Biochemist: The target is the bacterial addiction module toxin RelE: MSSSRKIPAIFYRNESGSEPVREWLKTLDKADRQTVGEDIAYVQYKWPIGKPRVDHLRGPIWEVRSKIGNRIARVLFAVEESEMILLHAFVKKTQQTNPADIELATKRLKEWINGQSN

The starting minibinder is: DDQEEFLDYIFAELLAIGDPEERAAAYRRYVAEFKALLRSQGVDPDSPEARETIRQNLALFALFTGNDDD

Here is the predicted structure of the unmutated complex.
């Protein structure tokens, strides 16, 4: 029947041990961090979901959008084996995510998958 | 298992709390309760493994407190 289990959220970690999305979240003030975190947690609980909260970008890359004041925070993620992998995050004034941001998230996903198989 | 079920339970409870101060207080209580569960099972709650388990399951709620290393 209907499950209330969430999918886990995993922060991408590079070779130096840094977790870019986690570090980005720490740069936000407390109220904005809570808003973005609540939106990510909502996706964890309700996945799969779509617009307006979540958009598919390209291939395995999705984004969750959060309004923080007059700005929109964008967190790029993929879902692999029922885990939400948080790959890249930023604030942009434009309406669309640049191909470069999508390419960075894609690269990080490949690195994460390769690290899992090592 | 009991750890996974408890972590899922507290995730749902924390998500349901709308007030940020209430959520932060609840987070601290639930983490203390989870650590007590670990001790009762002979697991060191301050071990790197236990800390990673808490982070992976409750990562975003940890960030609400500004104390995400715990």
């Amino acid at each position: 029947m209907s499950s209330s289990r969430k999918i886990p959220a995993i922060f991408y970690r590079n070779e130096s041990g840094s977790e870019p999305v986690r570090e980005w979240l720490k740069t936000l003030d407390k109220a904005d961090r809570q808003t973005v975190g609540e939106d990510i947690a909502y996706v964890q609980y309700k996945w799969p979901i779509g617009k307006p909260r979540v958009d598919h970008l390209r291939g395995p890359i999705w984004e969750v959008r959060s309004k923080i004041g007059n700005r929109i925070a964008r967190v790029l993620f993929a879902v692999e084996e029922s885990e939400m992998i948080l790959l890249h995050a930023f604030v942009k004034k434009t309406q669309q995510t640049n191909p470069a941001d999508i390419e960075l998230a894609t690269k990080r996903l490949k690195e994460w998958i390769n690290g899992q198989s090592n | 298992d009991d750890q996974e079920e408890f972590l899922d339970y507290i995730f749902a409870e924390l998500l349901a709390i709308g007030d940020p101060e209430e959520r932060a207080a609840a987070y601290r209580r639930y983490v203390a309760e989870f650590k007590a569960l670990l001790r009762s099972q002979g697991v060191d709650p301050d071990s790197p493994e236990a800390r990673e388990t808490i982070r992976q399951n409750l990562a975003l709620f940890a960030l609400f407190t500004g104390n995400d290393d715990d």

Structural biologist: All structures and effects on binding here are a prediction model's plausible guesses, not measurements.

Biochemist: The first candidate is F11I+L15V, in binder helix 1. F11 touches the target's K6, A41, Q44 and Y45, and L15 shares A41 and Y45. Is this predicted to be the better binder?

Structural biologist: No, predicted worse, with no reliable placement. The shorter, branched side chains may underfill that patch. The start remains our template, the design we build on.

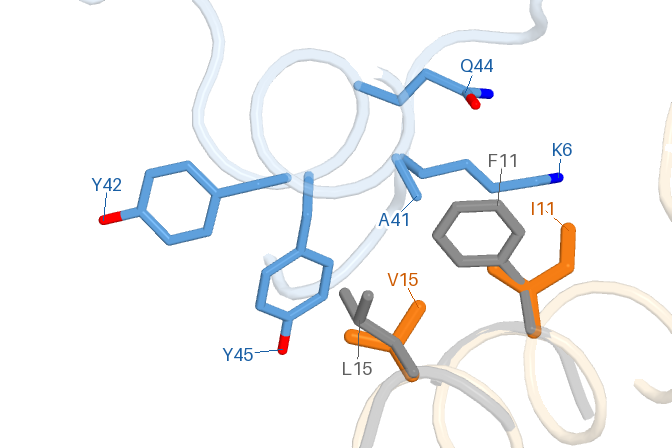
F11I+L15V overlaid on the template's pose, with old side chains gray, new ones orange, and target K6, A41, Y42, Q44 and Y45 blue. In every panel, a dashed line is a polar contact in that particular model; only those that persist from model to model count as bonds in the text.

Biochemist: F11E+R55D replaces that same ring and a helix 3 arginine that pairs with target E19 near the positive R13 and R22. Does it undermine the template?

Structural biologist: Yes, predicted binding suffers, and the pose is uncertain. Glutamate may be costly to bury, while aspartate could repel target E19.

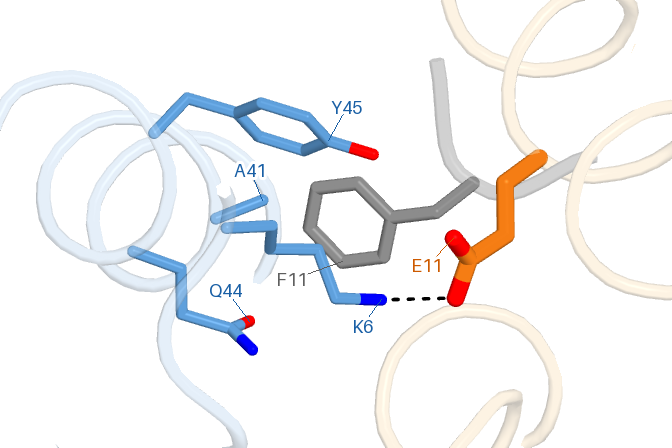
F11E beside target K6, A41, Q44 and Y45.

Biochemist: In D8G+E52M, helix 1's D8 starts with salt bridges to target R5 and K6, and helix 3's E52 with one to R13. Should I expect binding to change?

Structural biologist: Expect a change for the worse. No dependable pose emerges, but losing both acids probably weakens attraction, and glycine may loosen the helix.

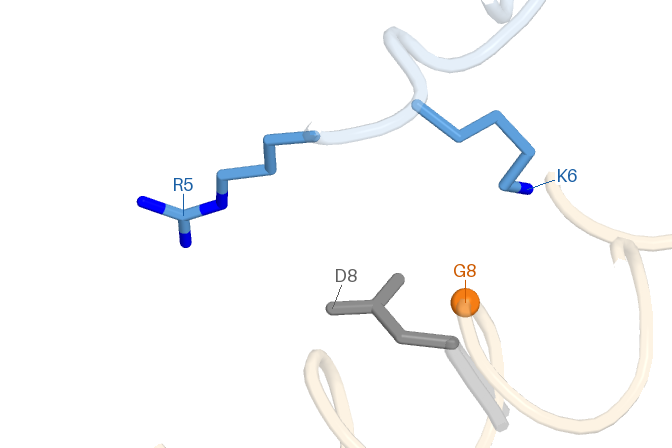
D8G beside target R5 and K6.

Biochemist: Q56A+L63I alters helix 3, where Q56 touches target I10, and L63 meets L25 and K26 and has a backbone hydrogen bond with R33. What is the impact on binding strength?

Structural biologist: Predicted strength increases, making this the template. A56 forms a backbone-to-backbone hydrogen bond with target A9, I63 nestles among target F11, R22, L25 and R33, and binder F61 reaches A41. The helix may sit closer, though neither mutation can be credited alone.

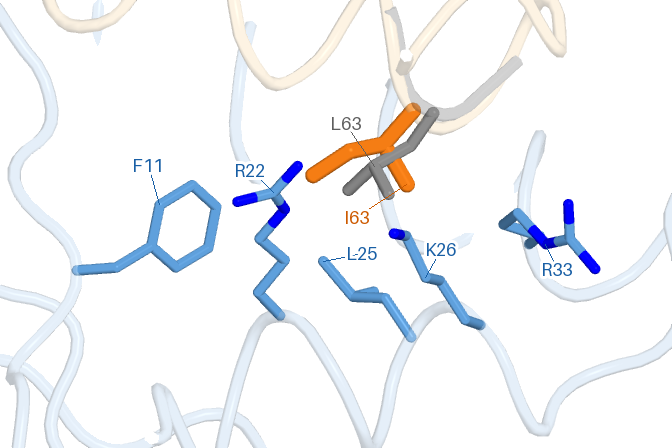
L63I among target F11, R22, L25, K26 and R33.

Biochemist: F11D+L15Y replaces the binder's F11, still on its original patch, and L15, now against target Y42 and Y45. Is it predicted to bind better?

Structural biologist: No, far worse, and it cannot be placed reliably. A short, charged aspartate probably substitutes poorly for the ring, and tyrosine could add crowding.

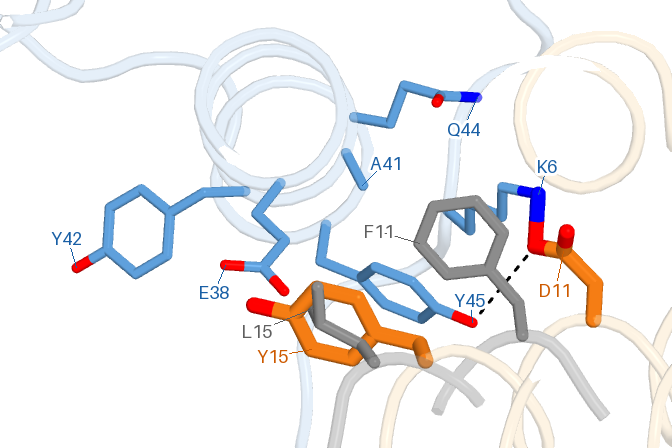
F11D+L15Y near target K6, E38, A41, Y42, Q44 and Y45.

Biochemist: F11D+R23K combines that aspartate with a change in helix 2, where R23 forms a salt bridge to target E38. Does it undermine what the template does well?

Structural biologist: Yes, severely in the prediction, again without a trustworthy pose. Lysine keeps the charge, so the recurring F11D is the likelier culprit, though it is never tested alone.

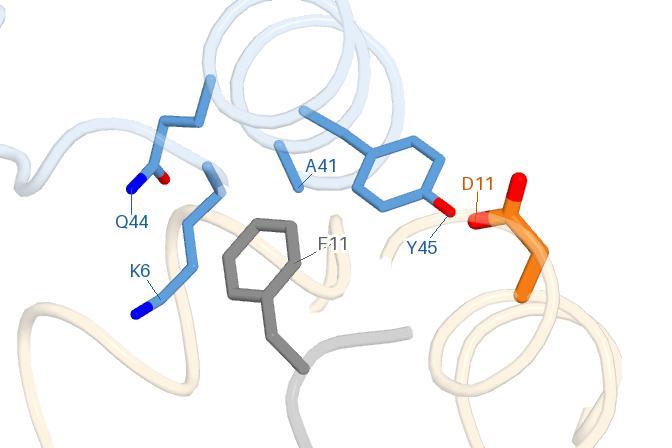
F11D overlaid on the template's pose beside target K6, A41, Q44 and Y45.

Biochemist: F64M replaces a helix 3 ring lying along target R33, Q34, G37 and E38. Should I expect binding to stay intact?

Structural biologist: Expect it to worsen. Methionine touches target G37 and E38 and makes a backbone hydrogen bond with Q34, but the binder sits differently. Perhaps the ring steadies this particular template.

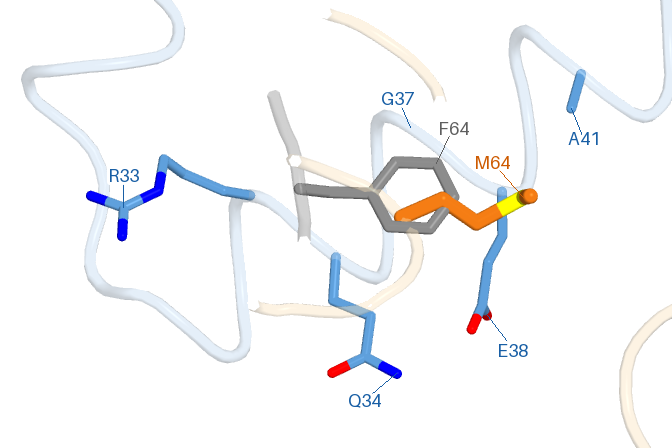
F64M beside target R33, Q34, G37, E38 and A41.

Biochemist: L60V shortens a helix 3 side chain resting on target I40. How does that affect binding strength?

Structural biologist: Predicted strength rises greatly, and this becomes the template. Valine touches both G37 and I40 on the target, although binder I63 loses R33. A compact hydrophobic group probably fits better between the two helices.

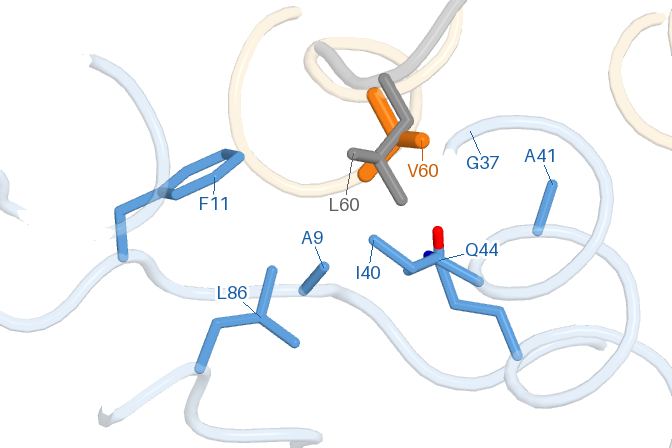
L60V with nearby target residues including G37, I40 and A41.

Biochemist: G18K changes a binder loop residue with no steady target contact. Is this the better binder in the prediction?

Structural biologist: No, predicted comparable, so the template stays. Lysine only grazes target Q34, probably too little to matter.

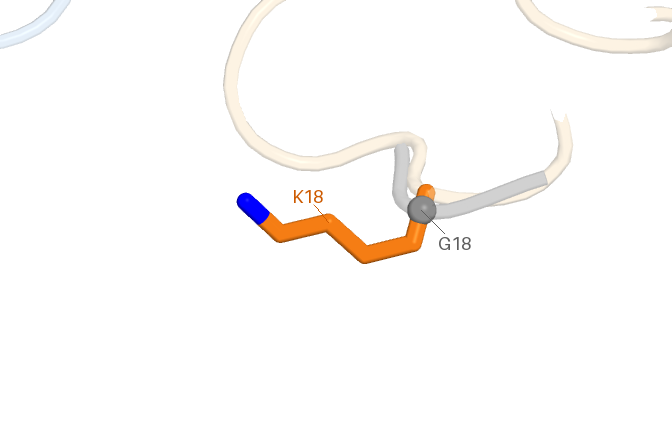
G18K, with no target residue close enough to draw.

Biochemist: D8Y replaces the helix 1 aspartate currently paired with target K6. Does it undermine the template?

Structural biologist: Yes, modelled binding weakens. Tyrosine contacts target R5, K6 and Y45, hydrogen bonding to the last, while binder L15 loses A41. The new contacts apparently cannot make up for that loss and the missing salt bridge.

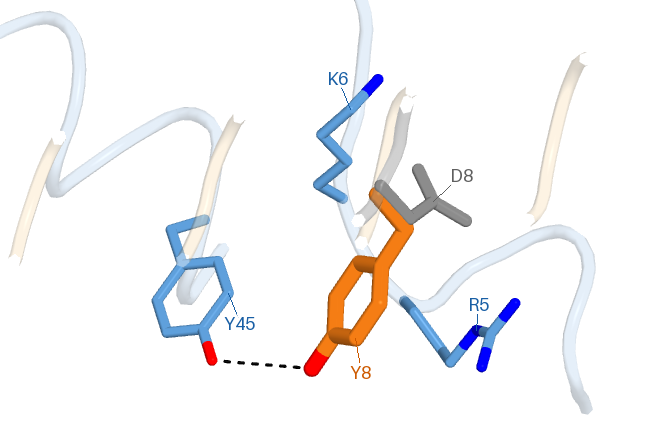
D8Y beside target R5, K6 and Y45.

Biochemist: V60S changes the valine against target G37 and I40. Should I expect binding to hold or change?

Structural biologist: Expect it to become far worse. Serine touches target A41 and hydrogen bonds to Q44. Binder F64 trades target Q34 and E38 for L25 and I40, and binder A12 loses Y45. A polar group at this hydrophobic spot seems to rearrange the interface.

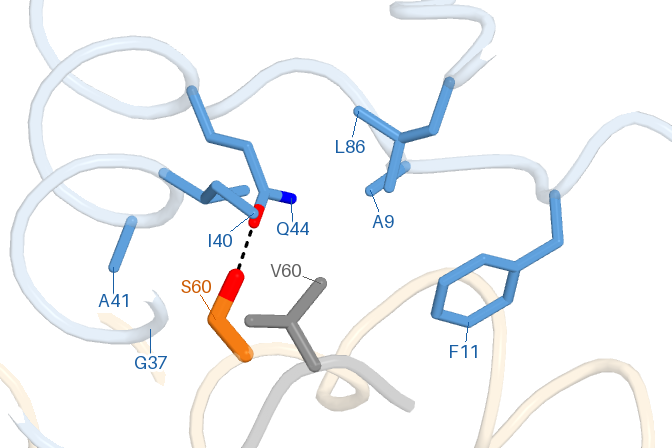
V60S with nearby target residues including G37, I40, A41 and Q44.

Biochemist: D1S+F64M changes the binder's first residue, which has no lasting contact, and the ring along target R33, Q34, G37 and E38. What happens to binding strength?

Structural biologist: Computed strength increases, and both mutations join the template. M64 keeps those contacts except R33, which binder I63 regains, and retains the backbone hydrogen bond with Q34. Since F64M alone does worse alongside L60, neighboring V60 may make the difference, but D1S could also contribute.

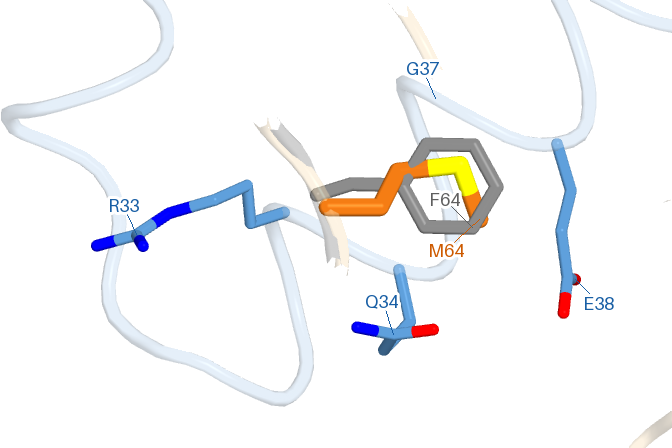
F64M beside target R33, Q34, G37 and E38.

Biochemist: In L15E+E52F, binder L15 starts against target Y45, while E52 just brushes I10. Is this candidate predicted to be better?

Structural biologist: No, predicted far worse. F52 settles against target I10, but E15 only skims Y42. Losing the hydrophobic cover on Y45 probably outweighs any gain.

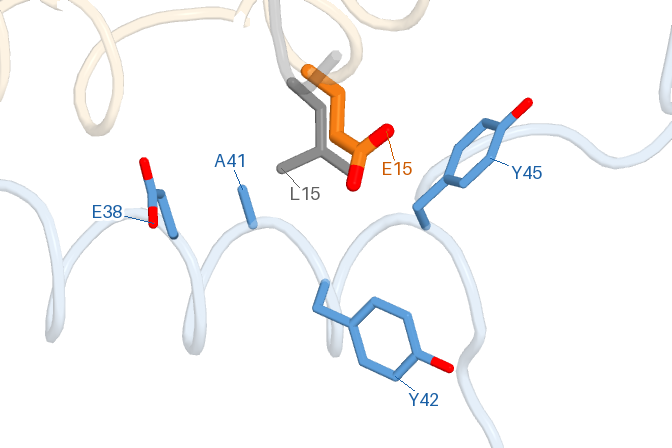
L15E near target E38, A41, Y42 and Y45.

Biochemist: D2E+F11H changes helix 1's D2, without a steady partner, and the ring against target K6, A41, Q44 and Y45. Does it undermine the template?

Structural biologist: No, it is predicted to keep pace, though it isn't carried forward. Histidine keeps those contacts and hydrogen bonds to target A41's backbone, while binder E4 and D8 lose their salt bridges to R5 and K6. A flat ring may be what this patch needs.

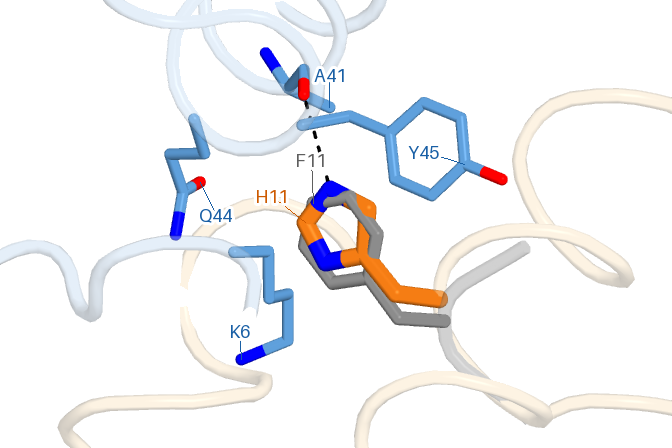
F11H beside target K6, A41, Q44 and Y45.

Biochemist: D2A+A59G changes that same aspartate and a helix 3 alanine lightly touching the target's F11. Should I expect binding to change?

Structural biologist: Expect a change for the better, so this becomes the template. Neither new residue makes a steady target contact, leaving the gain unexplained.

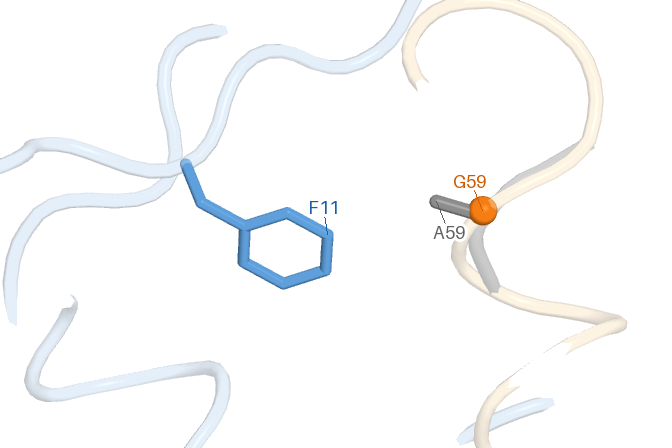
A59G beside the target's F11.

Biochemist: In R23H+D68N, binder R23 pairs with target E38 and hydrogen bonds to Q34, while loop residue D68 pairs with target R22 and K26. What is the impact on binding strength?

Structural biologist: Predicted strength drops sharply. H23 holds no steady contact, N68 scarcely reaches target R22, and binder M64 loses its hydrogen bond to Q34. The missing salt bridges are the likely cause, though the two mutations' shares are unknown.

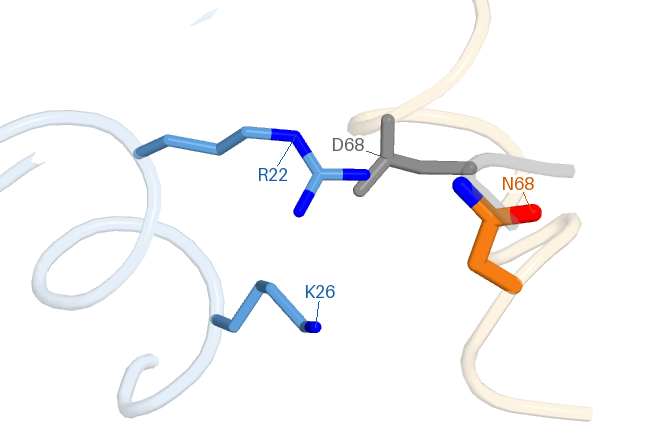
D68N beside target R22 and K26.

Biochemist: Which candidate ranks best overall?

Structural biologist: The one carrying D1S+D2A+Q56A+A59G+L60V+L63I+F64M, predicted to bind far better than the start, with a confidently modelled interface: SAQEEFLDYIFAELLAIGDPEERAAAYRRYVAEFKALLRSQGVDPDSPEARETIRANLGVFAIMTGNDDD

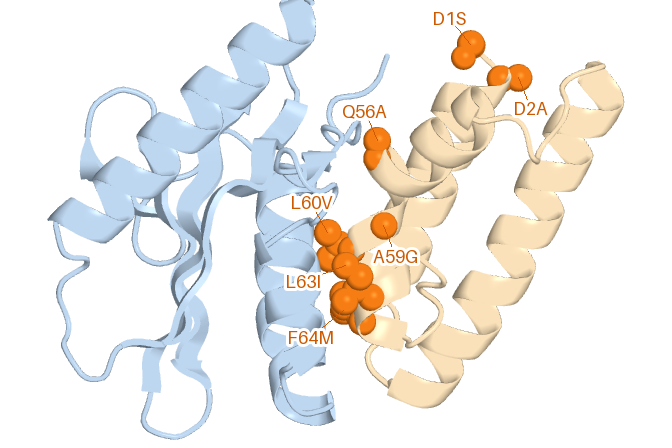
The final complex, with the target pale blue, the binder pale orange, and side chains that differ from the start as orange spheres.

Biochemist: So what does this target want from a binder?

Structural biologist: The predictions favor a close hydrophobic fit along binder helix 3. The clearest case is valine at 60 against target G37 and I40, where leucine seems too bulky and serine too polar. Small residues at 56 and 59, isoleucine at 63 and methionine at 64 are favored too, though each gain comes from a pair of mutations, and methionine's value depends on context.

On helix 1, they favor a ring at 11 and leucine at 15, covering target Y45. Around that core they favor complementary charges: binder D8 with target R5 and K6, binder R23 with target E38, and binder D68 with target R22 and K26. They argue against acids at 11 or 15, and against giving up those salt bridges, even for a larger side chain that touches more of the target.